Researcher: The target is a metal-binding protein from Pseudomonadota, or possibly one domain of it, and the binder is a nanobody. Numbering runs sequentially along each chain, without an antibody scheme.

Target: MKRRDFLITASSAAVLALPVRAAVAKMQVLKSPTCGCCSAWVAHIEDAGLVVETQDVSQEVLWAAKDKAGITPELSSCHTGFIDGYVIEGHVPAADIQRLLTERPDAIGLTVPGMPIGSPGMEMDNRRDAFDTLLVLRDGSIVVFSSHT

Starting nanobody: QVQLQESGGGLVQAGGSLRLSCAASEHISSDSATGWFRQAPGKEREFVAAIFGSDDRTYYADSVKGRFTISRDNAKRTQYLQMSSLKPEDTAVYYCAATKGKSKYFVARSLDYWGQGTQVTVSS

Backbone model:
């Protein structure tokens, strides 16, 4: 009479905690073909050590991507980035992106709505308007992430 | 016109606690967005905490999460910031602010009412 004994030999494969190699963070950026300011912003991001891949898409595809990501028209800019599950909307300073990736808040992502004068990629001579980087929460609420004067 | 007045600031040793209050002179909608900013000398003003909507959804800056608690008592027209485990880097002027009505935005441009500020100083 053969009894099935449950010998759970849990072979705990000792998951060796190999040191996680610092992966170069990669951003995917969607932009319309008519967006001229994105290149200077991308250069700013790349200078901070992030890898950026851009893709031209139709304006319809861009709006659909913003809508899917939870970026409403009043929060929108000319391009939309994606990094590590976060949305990066518009001319967000690289330092704010790096802070986001360090803090990892439970949020949709960051936006700098519009194209404020003096934001990264929008530098104009001696002119700089104050702007905020906004944090978009999962419930659609908006708080200030960083103020730039 | 609604006026906000902060109270409860002062000097405290590191590890200590303070409770800030923000009283409104008149009724504010129970579903207004309300909360706090702070500004240390030579630094940009920074977000601290907010309450949104009639269900009192809360959000905290990462630097204060787990140490600060925001609440409100609409019957008393007062909101509170309970601060515990205070650190020297919490030293700042604390400003309460609110929207006139319901808002999903707690950002400087959307805030209709501001307090005058109350000093919090945390000694090491």
């Amino acid at each position: 009479m053969k009894r099935r004994d449950f010998l759970i030999t849990a072979s705990s494969a000792a998951v060796l905690a190999l040191p996680v190699r610092a992966a170069v963070a990669k951003m995917q950026v969607l932009k319309s073909p008519t967006c001229g300011c994105c290149s200077a912003w991308v250069a700013h991001i790349e200078d901070a050590g992030l890898v950026v891949e851009t893709q031209d898409v139709s304006q319809e595809v861009l709006w659909a991507a913003k809508d899917k990501a939870g970026i409403t028209p009043e929060l929108s800019s000319c391009h939309t980035g994606f990094i590590d599950g976060y949305v990066i909307e518009g001319h967000v300073p690289a330092a704010d992106i790096q802070r986001l990736l360090t803090e990892r808040p439970d949020a949709i992502g960051l936006t700098v709505p519009g194209m404020p004068i003096g934001s990264p990629g929008m530098e104009m001579d001696n002119r700089r308007d104050a702007f905020d980087t906004l944090l978009v929460l999962r419930d659609g609420s908006i708080v200030v992430f960083s103020s730039h004067t | 016109q609604v006026q906000l007045q902060e109270s409860g600031g002062g000097l405290v040793q590191a590890g200590g606690s303070l409770r800030l209050s923000c009283a409104a002179s008149e009724h504010i909608s129970s579903d207004s967005a309300t909360g706090w900013f702070r500004q240390a000398p030579g630094k940009e003003r920074e977000f601290v905490a907010a309450i949104f909507g009639s269900d009192d959804r809360t959000y905290y800056a990462d630097s204060v999460k787990g140490r600060f608690t925001i609440s409100r008592d609409n019957a008393k027209r007062t909101q509170y910031l309970q601060m515990s485990s205070l650190k020297p880097e919490d030293t700042a002027v604390y400003y309460c602010a609110a929207t006139k009505g319901k808002s999903k935005y707690f950002v400087a441009r959307s805030l209709d009412y501001w307090g005058q500020g109350t000093q919090v100083t945390v000694s090491s």

What is the site like?

Modeller: It centres on target strands carrying hydrophobic L134, L135, L137, I142, V143 and V144, with acidic E74, E103, D132 and D139 nearby. The binder covers it with CDR2, CDR3 and framework residues, including F37 against target V144 and F47 against target V143. All the structures and binding effects we discuss are computed, not measured.

Researcher: The first trial pairs K104R and F106W in the binder's CDR3. What happens?

Modeller: Predicted affinity decreases sharply. In the starting design, both positions hydrogen-bond backbone to backbone with target I142, but the variant cannot be placed reliably. Larger side chains may disturb that pairing, though neither mutation can be blamed individually.

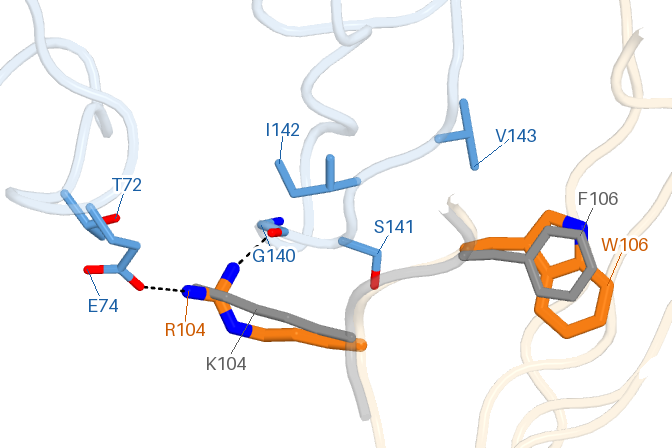
K104R and F106W near target G140, S141 and I142, with old side chains gray, new ones orange and target residues blue. The close-ups each come from a single predicted structure, whose polar contacts are dashed; the discussion ignores those that don't recur across predictions.

Researcher: What about Y105E, between those positions?

Modeller: It is expected to be a much weaker binder. Y105 lies against target L75 and I142, and with glutamate the binding mode becomes uncertain. Losing the ring's hydrophobic surface may be costly in this design.

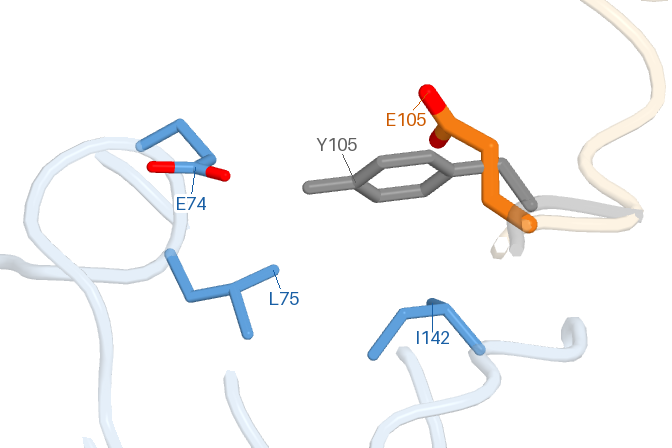
Y105E overlaid on the earlier pose, with target E74, L75 and I142.

Researcher: And Y59F, in CDR2?

Modeller: That is a large predicted loss, with no dependable model of the complex. Y59 rests on target L135, L137 and V143. Phenylalanine removes only the hydroxyl, and these hydrophobic contacts don't explain why that matters.

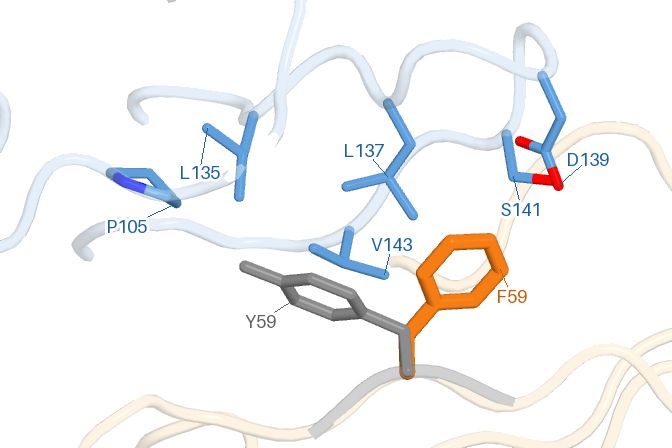
Y59F overlaid on the earlier pose, with target L135, L137 and V143.

Researcher: How does A108S in CDR3 fare?

Modeller: It is predicted to be beneficial, and becomes the working design. Alanine only grazes target V144, while serine also brushes D132, and binder R109 gains a hydrogen bond to the backbone of target A130. A polar side chain may suit this acidic spot, or the loop may settle differently.

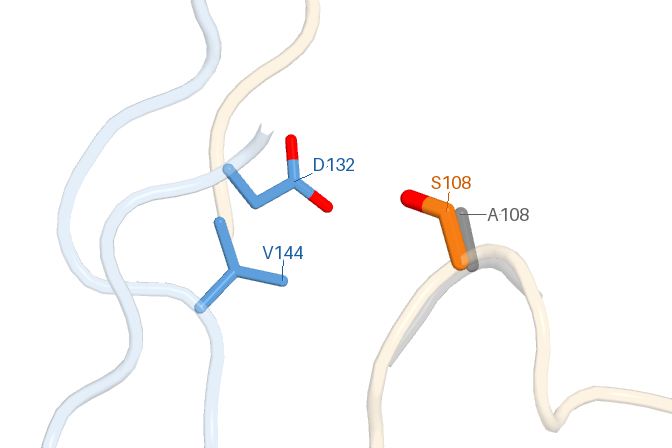
A108S beside target D132 and V144.

Researcher: Next, V107I together with S108R?

Modeller: Predicted affinity increases, so both join the working design. Isoleucine meets the same target residues as valine, L134, I142, V143 and V144, with an extra carbon to bury. R108 turns a glancing contact into a salt bridge with target D132, although binder R109 loses its bond to A130. Charge pairing is a plausible cause, but the two mutations share the credit.

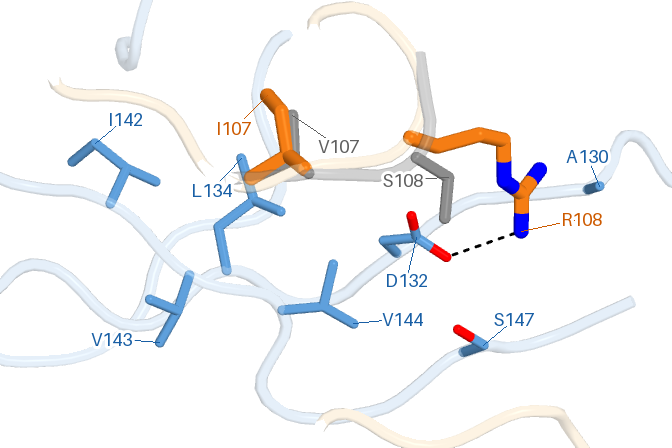
V107I and S108R with target D132, L134, I142, V143 and V144.

Researcher: What do F52I and R57K do in CDR2?

Modeller: They are predicted to diminish binding greatly, leaving no clear placement. F52 sits against target S141 and V143, while R57 forms a salt bridge with D139 and a hydrogen bond to S141. Isoleucine lacks the flat ring, and lysine keeps the charge but has fewer ways to hydrogen-bond. Either could matter.

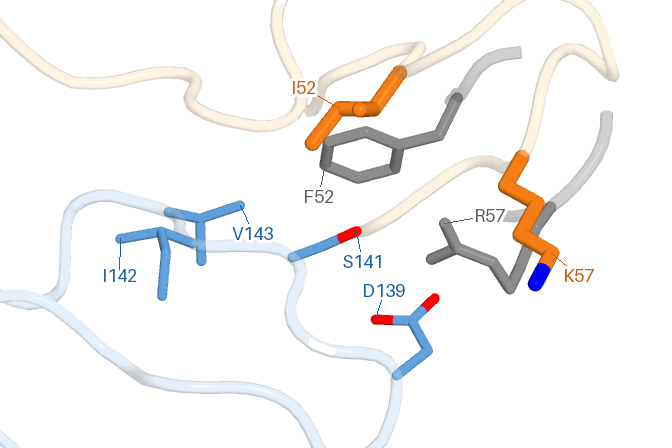
F52I and R57K near target D139, S141 and V143.

Researcher: And F52W alone?

Modeller: Predicted affinity falls steeply, and the docking is unreliable. Tryptophan is still aromatic, but may be too bulky for the space phenylalanine occupies over target S141 and V143.

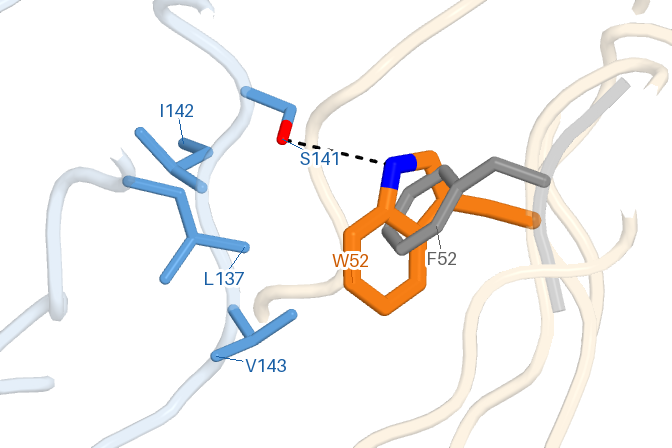
F52W beside target L137, S141 and V143.

Researcher: What does R57L do?

Modeller: It is expected to be a weaker binder. The salt bridge to target D139 and the hydrogen bond to S141 both disappear, leaving leucine in faint contact with D139. This polar spot seems to want a side chain that can bond to it.

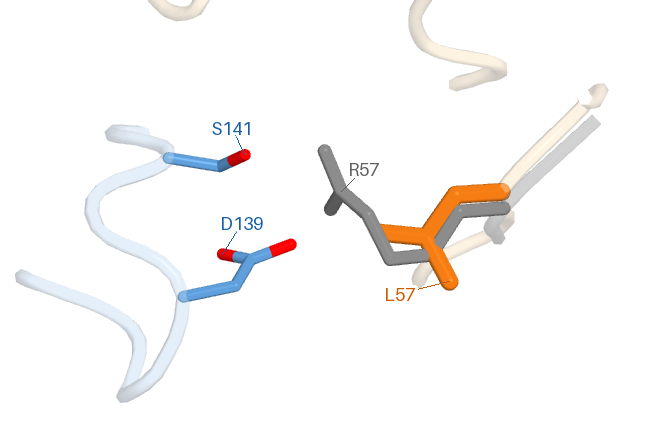
R57L with target D139 and S141.

Researcher: Back at binder position 59, what about Y59W?

Modeller: That is predicted to be strongly deleterious, and the model settles on no trustworthy arrangement. The larger ring system may not fit where tyrosine meets target L135, L137 and V143.

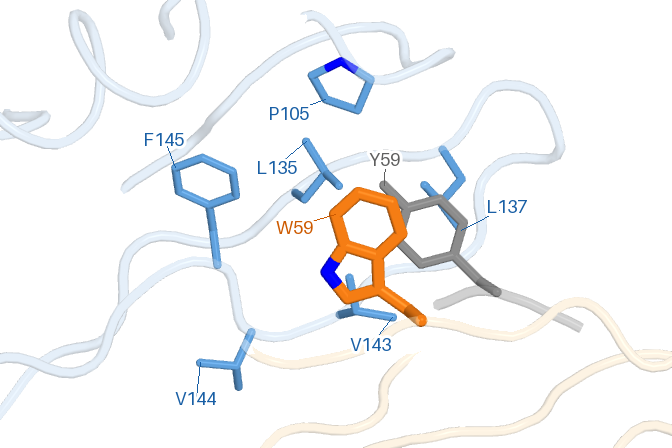
Y59W among target P105, L135, L137 and V143.

Researcher: And Y59L?

Modeller: Another large predicted loss, with the binder's position unresolved. Leucine is chemically suited to target L135, L137 and V143, so hydrophobicity alone appears insufficient. Tyrosine's particular shape and reach may count.

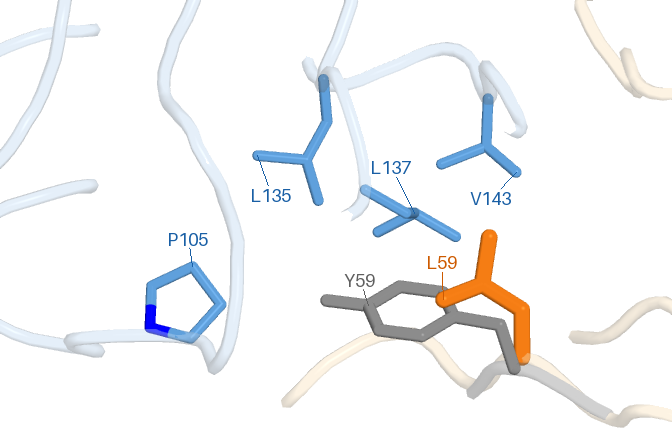
Y59L overlaid on the earlier pose, with target L135, L137 and V143.

Researcher: How about Y59R combined with R108Y?

Modeller: The pair is expected to be a far weaker binder, and yields no credible complex. It puts a charge where Y59 meets hydrophobic target residues and removes the charge that pairs with target D132. Both look unfavorable, but their effects can't be separated.

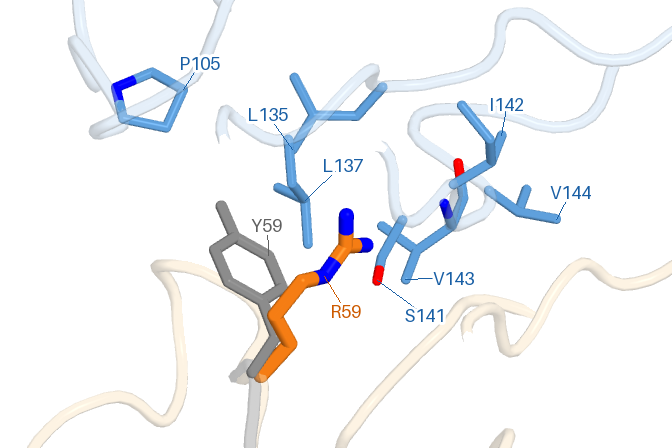
Y59R overlaid on the earlier pose, with target L135, L137 and V143.

Researcher: Returning to CDR3, what does K104L do?

Modeller: It is predicted to be neutral, so the working design keeps lysine. Leucine preserves the contact with target G140 and the backbone hydrogen bond with I142, while binder Y105 regains contact with target L75. In this design, the backbone at 104 seems to matter more than the charge.

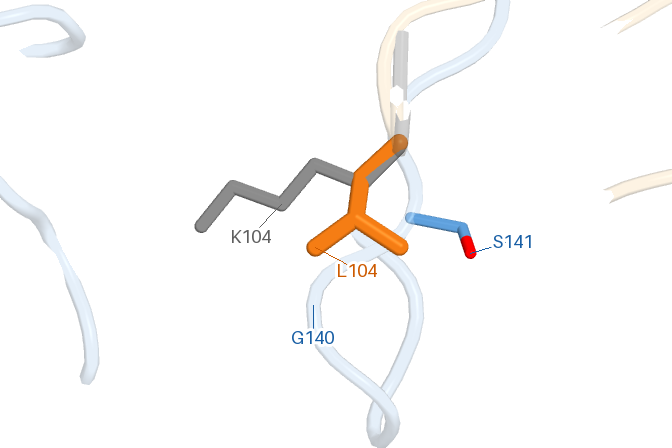
K104L next to target G140 and S141.

Researcher: What does Y105E do now, alongside I107 and R108?

Modeller: This time it is a predicted gain, and it enters the working design. Tyrosine's hydrogen bond to target E74 goes, glutamate keeps the contact with I142, and binder K104 gains a hydrogen bond to the backbone of target D139. The same mutation was a large predicted loss in the starting design, which differs only at 107 and 108. Those residues may anchor the loop well enough to spare the ring, though the contacts don't fully explain the reversal.

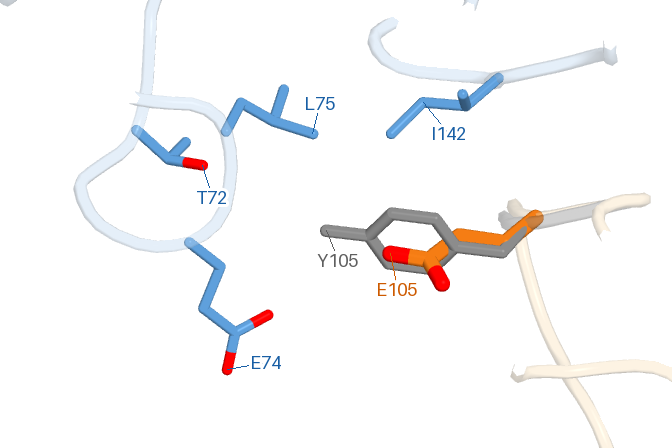
Y105E with target E74, L75 and I142.

Researcher: And K104F on that design?

Modeller: Predicted affinity decreases markedly, and the binding geometry is uncertain. Lysine touches target G140, pairs its backbone with I142 and now bonds to the backbone of D139, which a phenylalanine side chain cannot do. Leucine was tolerated before that bond appeared, so either the lost bond or the ring's bulk could be responsible.

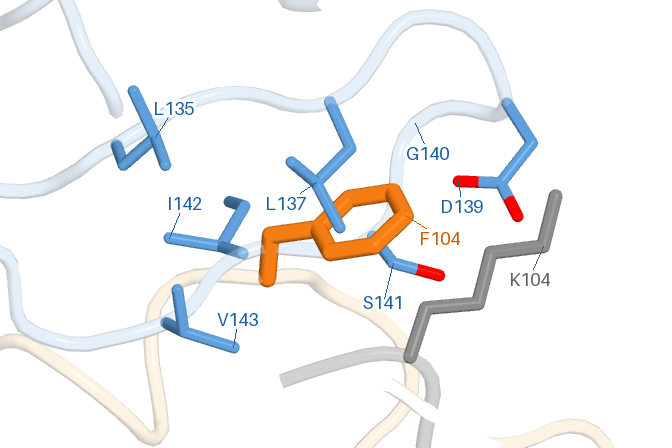
K104F overlaid on the earlier pose, with target D139, G140 and I142.

Researcher: What about I107L?

Modeller: It is predicted to diminish binding severely, with no reliable fit. I107 nestles among target L134, I142, V143 and V144. Valine and isoleucine both branch at the beta carbon, which favors an extended backbone. Leucine branches farther out, and may suit neither that backbone nor the patch.

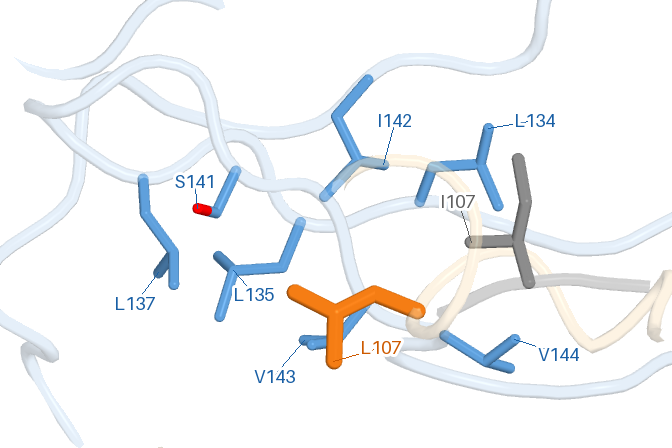
I107L overlaid on the earlier pose, with target L134, I142, V143 and V144.

Researcher: How do F52T and Y59T fare together?

Modeller: They give a large predicted loss and no convincing placement. Both rings normally meet target V143, with F52 also reaching S141 and Y59 reaching L135 and L137. Small, polar threonines probably leave that surface poorly covered, though the share of each is unknown.

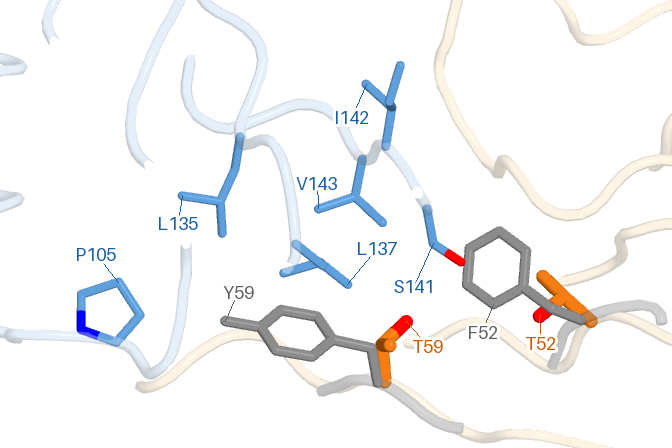
F52T and Y59T overlaid on the earlier pose, with target L135, L137, S141 and V143.

Researcher: And Y59F with R108G?

Modeller: That is predicted to be highly deleterious, and the complex is ill-defined. Glycine cannot make the salt bridge to target D132, and phenylalanine alters the side chain resting on L135, L137 and V143. Y59F alone was already a large predicted loss in the starting design, so this says little about position 108.

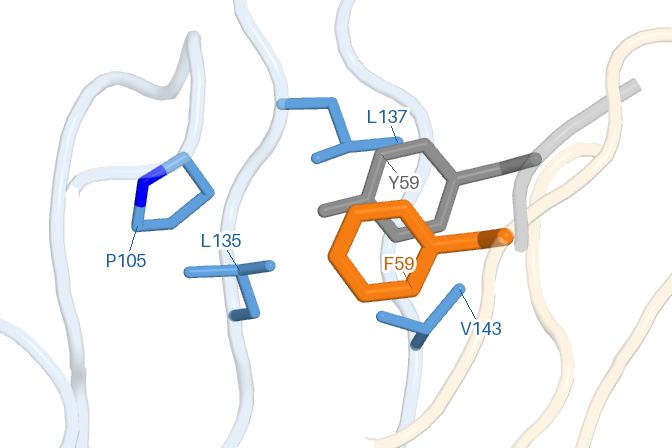
Y59F near target P105, L135, L137 and V143.

Researcher: What does F52V do?

Modeller: Predicted affinity drops heavily, again without a dependable binding mode. Valine is probably too short to cover target S141 and V143. With tryptophan also disfavored, the spot appears to suit a ring of phenylalanine's size.

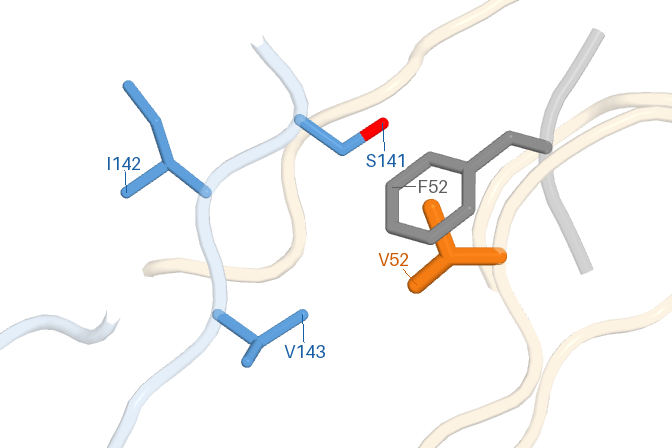
F52V beside target S141, I142 and V143.

Researcher: Which design is best overall?

Modeller: The one carrying Y105E, V107I and A108R, the last reached by way of serine. It is expected to be a much stronger binder than the start, and its interface is modelled with confidence.

Final nanobody: QVQLQESGGGLVQAGGSLRLSCAASEHISSDSATGWFRQAPGKEREFVAAIFGSDDRTYYADSVKGRFTISRDNAKRTQYLQMSSLKPEDTAVYYCAATKGKSKEFIRRSLDYWGQGTQVTVSS

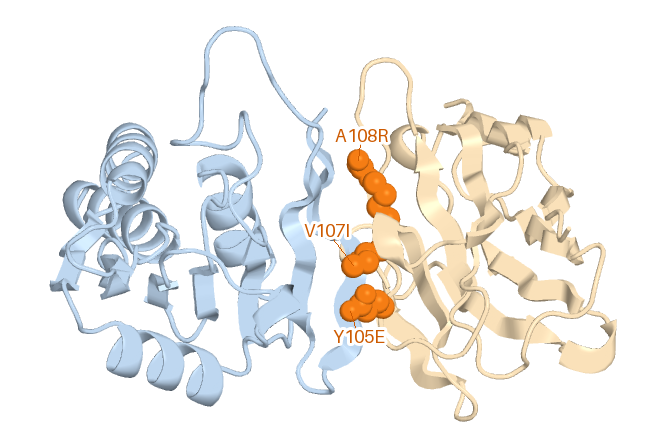
The whole final complex, with the target pale blue, the binder pale orange and side chains that differ from the start as orange spheres.

Researcher: So what does this target want from a binder?

Modeller: The predictions favor a CDR3 whose backbone pairs with target I142 through positions 104 and 106, with a beta-branched hydrophobic residue at 107 and arginine at 108 facing target D132. Glutamate at 105 is favored only in the design with I107 and R108, where K104 then reaches the backbone of target D139.

In CDR2, they favor F52 and Y59 over the hydrophobic strand surface around target V143, and R57 bonded to D139 and S141. Framework F37 and F47 cover target V143 and V144, while E44 and R45 bond to T149 and S147, though no trial tests them. Binder D62, close to the like charge of target E103, is also untested.

The predictions argue against replacing F52 or Y59, even conservatively, and against leucine at 57 or 107 or phenylalanine at 104. They also suggest judging each mutation alongside its neighbors, since a predicted loss in one design can be a predicted gain in another.